Client: A tyrosine stands beside an isoleucine on one helix of my target site, flanked by acidic residues. The target is a helix-turn-helix domain-containing protein from Lachnospiraceae: MKSFRETYESLKKGQRDATIAAKANLHKSTLSRIKNEVIPPKRDYLWSLAMALELTMDETDELFSSCGLCMASQYHLTDLEKEREDIIKECISAGKYSVVELDIRLYEAGYQPLGNKGTK

My starting minibinder is: MLDVYDLLYNLNKKDPKLVKFAFDKAKYQKEEFSSEDPEERKEQQYNYLFEAFKIIFSRYFDLSDEELEKRSKEAAEIILKEVN

Computed backbone of the complex, before any changes:
């Protein structure tokens, strides 16, 4: 089983971590902590990385699986969480990889933008 | 041609959530970027805001590509100044 680090490095295709973090609108330290397995990645971090790496749905599923997560909605997610993630999946399926545009769509629909942790 | 303040006013009348989104996100980014260099943080905030206003203004106004870029830069600068 490939680790998250091995999977991410493969999908990154030689891009710099700083570039990916900027595209994903993530802290540089957060990406480093996930890569070094200091913290388990939250679903929103994986969605942000999927967008920044411009992954297909199959590649996105691979990324989630490398963390022991299921990309497909599970019944343990609330209905609101499923609806929110449907918007994210729509962007990935359409090849629309702007995190900024996704954040706007989420906010317009009444959901938190990616990476906001539900605070502030 | 409407200036950036006219565009922001008209945007807020059409969809008051989107100006609030820009402020809220810029404030959140101020906390979330761990760079100790304030100029690097401001550049990251600006780049996000610039892209956000390009998307938003293109939805609500019929601007040439040149006008869209200019007004989006101006709007990003206004929000960035107000947050920082």

Consultant: That tyrosine is the target's Y107, and binder helices 2 and 3 cover the surrounding surface. All structures and binding changes here are predictions, not measurements. Residues are the binder's unless assigned to the target, and each variant builds on, and is compared with, the best design so far.

Client: Should I expect E51Q to boost binding?

Consultant: No, expect no real change. This helix 3 position keeps touching target V100 but loses its hydrogen bond to target S98, which seems dispensable.

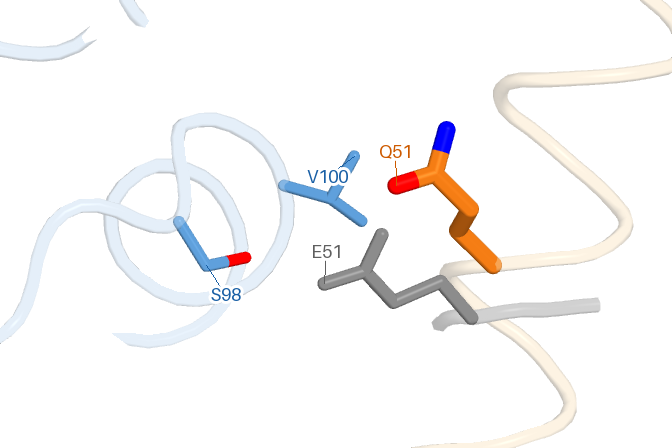
E51Q beside target S98 and V100, with the old side chain gray, the new orange and target residues blue. The close-ups each come from a single predicted structure, whose polar contacts are dashed; the discussion ignores those that don't recur across predictions.

Client: Does L7M/F21Y strengthen the binder's hold?

Consultant: No, predicted binding weakens. F21, on helix 2, nestles against target D103, I104, Y107 and P113. Tyrosine hydrogen-bonds to that aspartate but leaves the isoleucine, so its hydroxyl may shift the ring. Position 7 makes no lasting target contact, though it could contribute indirectly.

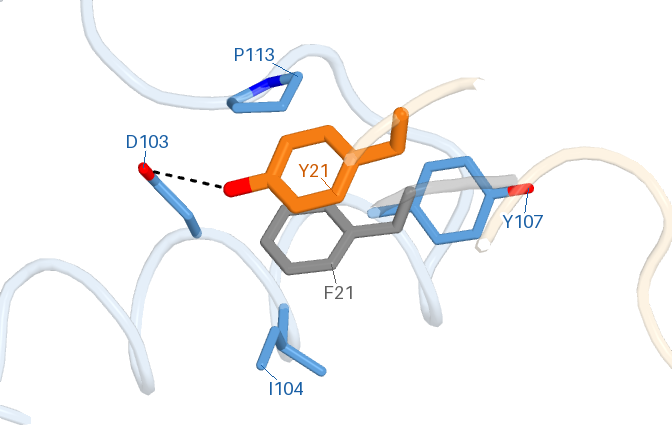
F21Y among target D103, I104, Y107 and P113.

Client: How would you classify F21L/Y48H?

Consultant: Strongly affinity-reducing, by prediction. No reliable bound arrangement emerges. Y48, on helix 3, normally lies against target N25, V100 and D103, hydrogen-bonding to the last, so shrinking both aromatics may remove too much support.

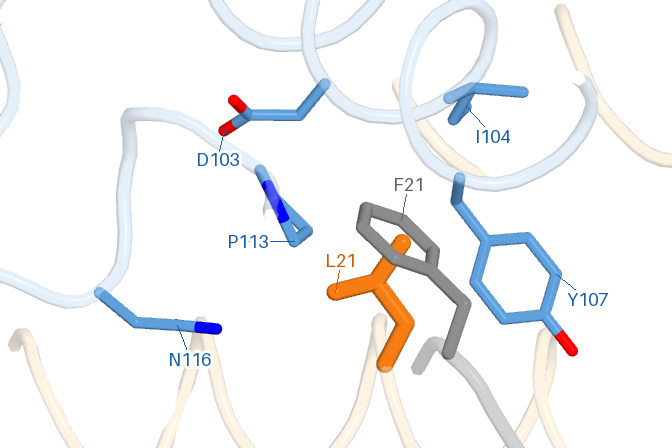
F21L with target D103, I104, Y107 and P113.

Client: Should I expect a boost from K17Y/A52F?

Consultant: No, expect similar binding. Y17 still leans on target Y107 but lacks lysine's hydrogen bond to the target E108 backbone. F52 reaches target V100 and I104 better than alanine, while F21 loses that isoleucine, so gains and losses may cancel.

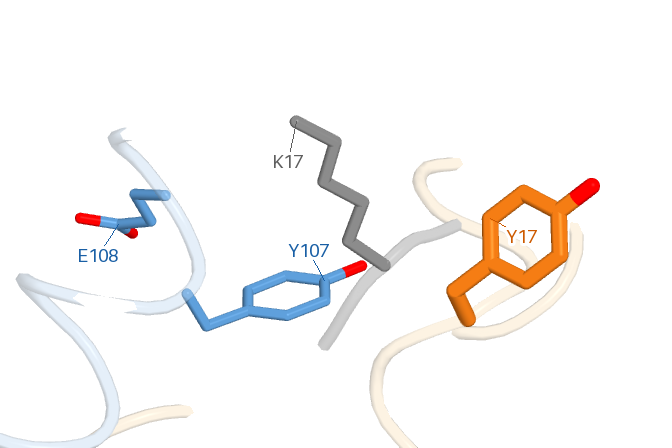
K17Y near target Y107 and E108.

Client: Does Y28T/I56W tighten the grip?

Consultant: No, modelled binding gets weaker. Y28 lies along target loop residues G115 and N116, hydrogen-bonding to their backbone, and the shorter threonine loses all this. W56 still touches target I104, but its bulk may share the blame.

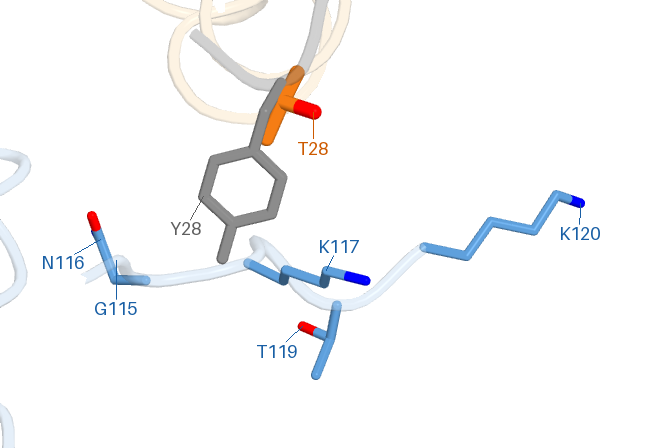
Y28T beside target G115, N116 and K117.

Client: Is E31K/E32Y enhancing, reducing or neutral?

Consultant: Neutral, as computed. Neither residue at 31 engages the target steadily, and position 32 swaps contact with target H27 for glancing touches nearby. The starting design remains the best so far.

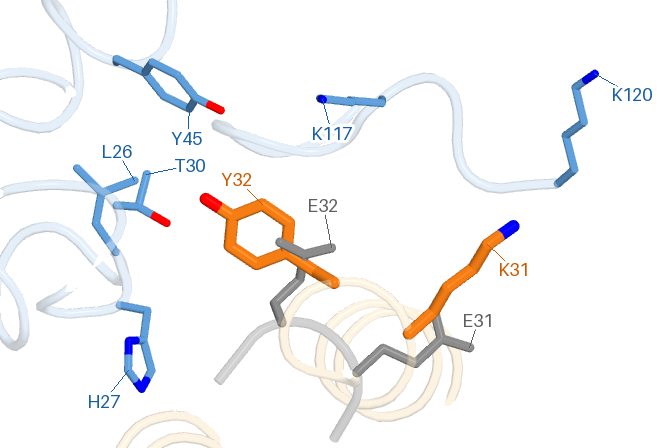
E31K/E32Y with target L26, H27, T30 and Y45.

Client: Should I expect K17V/S35G to improve binding?

Consultant: Yes, a boost is predicted, and both mutations carry forward. Valine keeps a nonpolar contact with target Y107 while giving up the bond to the target E108 backbone. Glycine has no steady target contact but might relax its loop. The contacts don't reveal which helps.

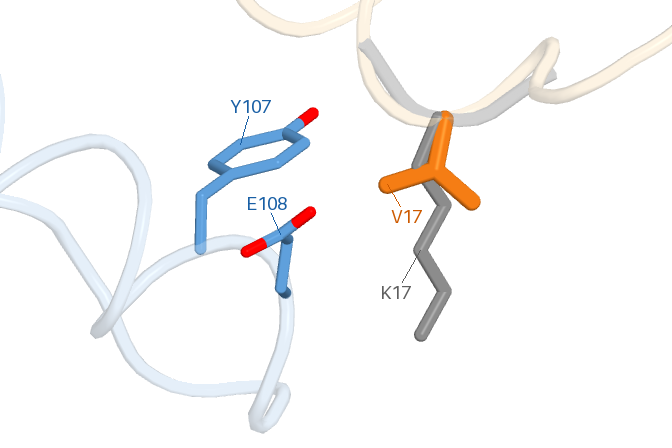
K17V next to target Y107 and E108.

Client: Does F21Y/E32V strengthen binding?

Consultant: No, predicted binding is far weaker. Tyrosine keeps phenylalanine's neighbours this time, and position 32 loses only a brush with target T30. The contacts don't explain the drop, though burying a hydroxyl may be costly.

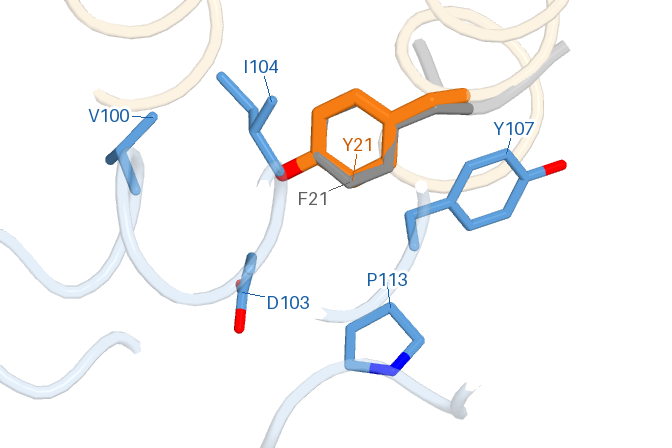
F21Y amid target V100, D103, I104, Y107 and P113.

Client: How does F21L alone classify?

Consultant: As affinity-reducing in the predictions. Leucine retains target I104, Y107 and P113 but no longer reaches target D103. Being hydrophobic seems insufficient, and the broad, flat ring probably fills this space better.

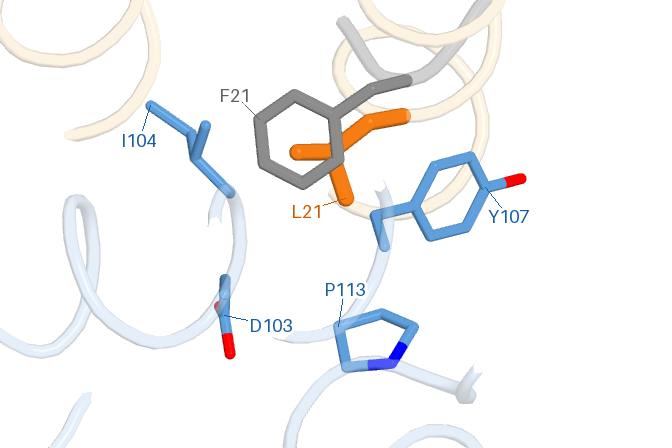
F21L facing target D103, I104, Y107 and P113.

Client: Should I expect a gain from K20I/R59N?

Consultant: No, expect little difference. K20's hydrogen bond to target Y107 and R59's salt bridge with target E108 both disappear. Such bonds may be worth little when water competes for them.

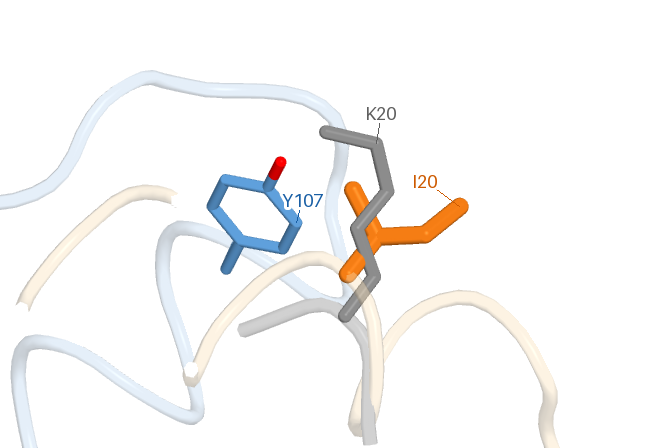
K20I beside target Y107.

Client: Does F21A/Y48S make the binder hold tighter?

Consultant: No, computed binding falls sharply, and the binder cannot be placed with confidence. Two small side chains presumably leave a hollow where the rings covered target V100, D103 and I104.

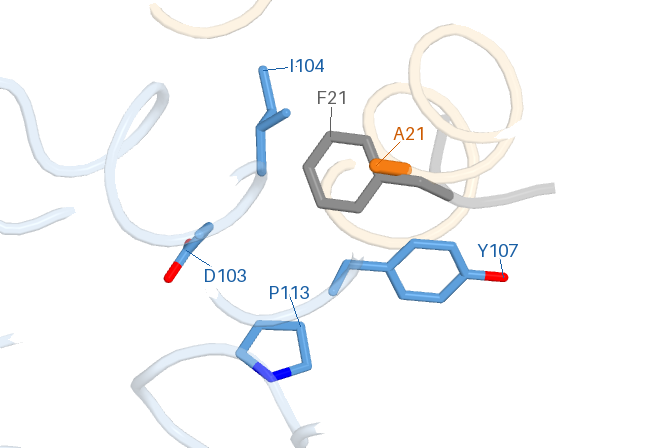
F21A with target D103, I104, Y107 and P113.

Client: Which class does Q44R fall into?

Consultant: Neutral, by prediction, so it isn't kept here. Glutamine on helix 3 only grazes target A22 and L26. The longer arginine hydrogen-bonds to the latter's backbone, apparently too little to matter alone.

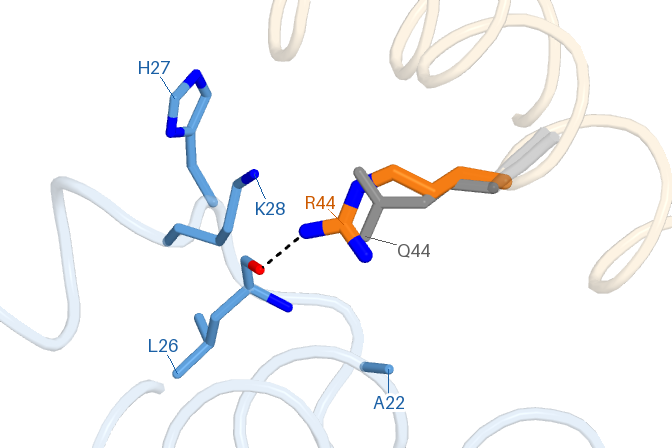
Q44R near target A22, L26, H27 and K28.

Client: Should I expect K20R/F33A to boost binding?

Consultant: No, expect it to stay level. R20 loses the hydrogen bond to target Y107, and alanine gives up F33's contacts with target L26 and H27. A new bond from Q44 to target N25 may compensate.

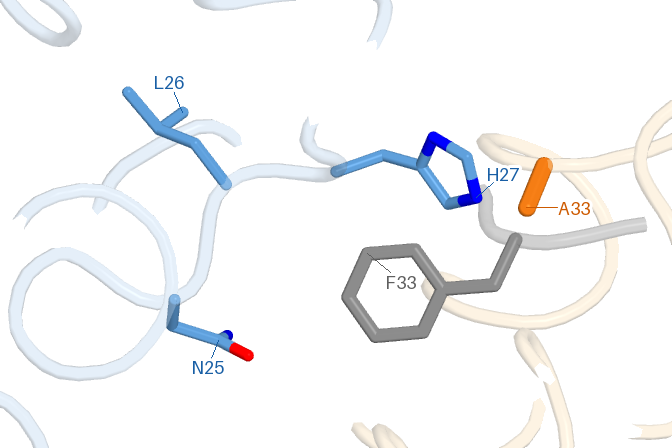
F33A beside target N25, L26 and H27.

Client: Does F21M/E32K strengthen the hold?

Consultant: No, modelled binding is much weaker. Methionine, like leucine, misses target D103, and I56 loses target I104, although K32 gains a hydrogen bond to target Y45. Losing the ring is a plausible cause, but the mutations aren't separated.

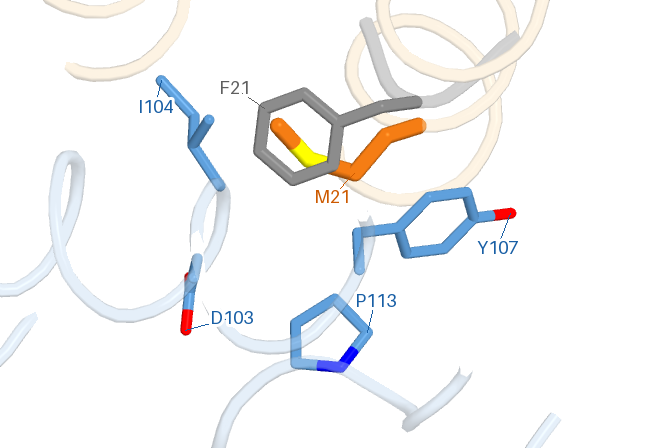
F21M among target D103, I104, Y107 and P113.

Client: How would you classify K25Q/Q44R?

Consultant: Affinity-enhancing, as predicted, and both join the best design so far. Position 25 trades a salt bridge with target D103 and a hydrogen bond to target N116 for a seat against target P113. R44 bonds to the backbone of target A21 and L26 and rests on target A22. Since Q44R alone is neutral, K25Q seems to matter, by itself or in partnership.

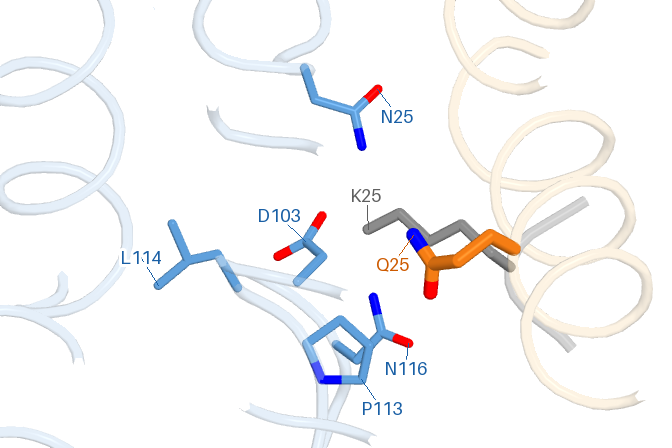
K25Q with target D103, P113, L114 and N116.

Client: Should I expect V17A/E32I to help binding?

Consultant: No, expect a decline. Alanine scarcely reaches target Y107, and D24 loses its hydrogen bond to that tyrosine, while position 32 stays peripheral. Uncovering the ring may be the cost, though E32I could contribute.

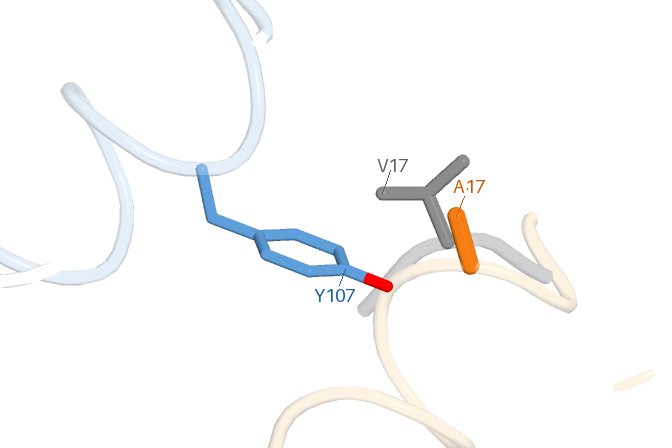
V17A next to target Y107.

Client: Does L18K strengthen binding?

Consultant: No, it is predicted to weaken it. Lysine keeps leucine's contact with target E108, adds a salt bridge there and touches target I104. Those gains don't explain the result, but stripping water from the charge may cost more than the bridge repays.

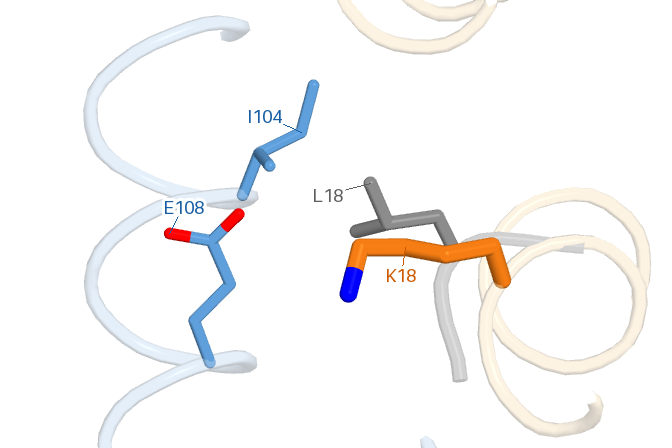
L18K beside target I104 and E108.

Client: Is E36M enhancing, reducing or neutral?

Consultant: Enhancing, as computed, so it is kept. This loop position touches target H27 before and after, and methionine's pliable, nonpolar side chain probably suits the ring better than a carboxylate. Q25 also gains a hydrogen bond to target N116.

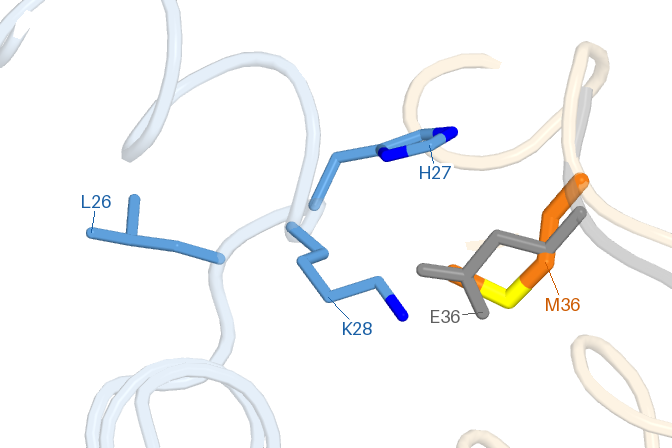
E36M near target L26, H27 and K28.

Client: Should I expect a boost from V17N/A52L?

Consultant: No, expect a steep decline. L52 settles against target V100 and I104, and N17 keeps touching target Y107, adding a backbone hydrogen bond. However, K20 and D24 lose their bonds to that tyrosine, and L18 leaves target E108. Phenylalanine was tolerated at 52 in another background, so bulk alone is a doubtful explanation, and the polar asparagine may contribute.

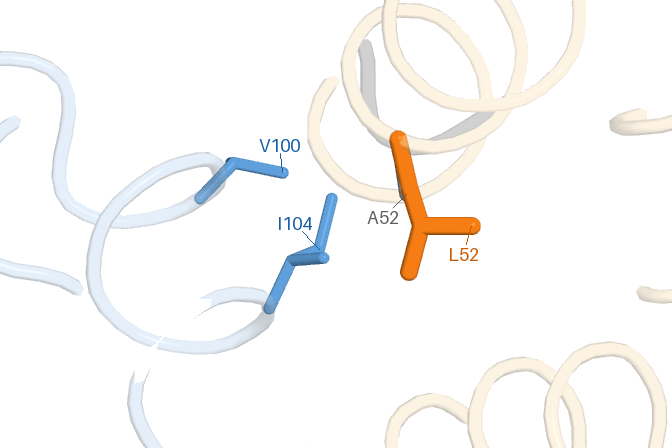
A52L facing target V100 and I104.

Client: Which design is best overall?

Consultant: The one carrying K17V/K25Q/S35G/E36M/Q44R, with a confidently modelled interface and far better predicted binding than the start: MLDVYDLLYNLNKKDPVLVKFAFDQAKYQKEEFSGMDPEERKERQYNYLFEAFKIIFSRYFDLSDEELEKRSKEAAEIILKEVN

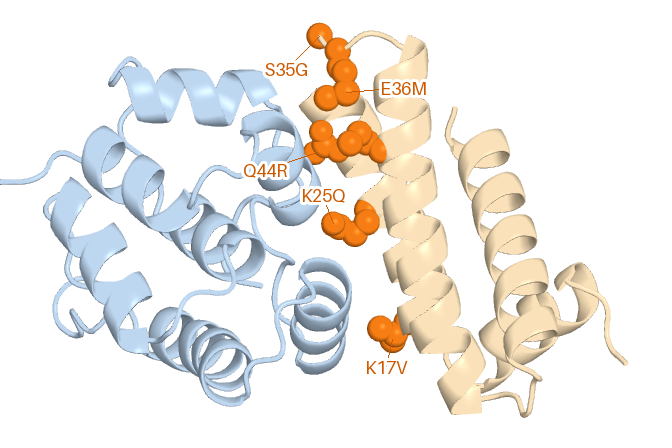
The final complex, with the target pale blue, the binder pale orange and the changed side chains as orange spheres.

Client: What does this target want from a binder?

Consultant: The predictions favor phenylalanine at 21, set among target D103, I104, Y107 and P113. They also favor keeping tyrosines at 48 and 28, which combine packing with hydrogen bonds, although neither is changed alone. Around these, they favor methionine at 36 against target H27 and, on evidence from pairs, valine at 17 with glycine at 35, and glutamine at 25 with arginine at 44.

They disfavor shrinking F21 or giving it a hydroxyl, lysine at 18 and, less certainly, alanine or asparagine at 17. Positions 20, 33, 51 and 59 look tolerant. Overall, close nonpolar fit appears to count for more than added salt bridges.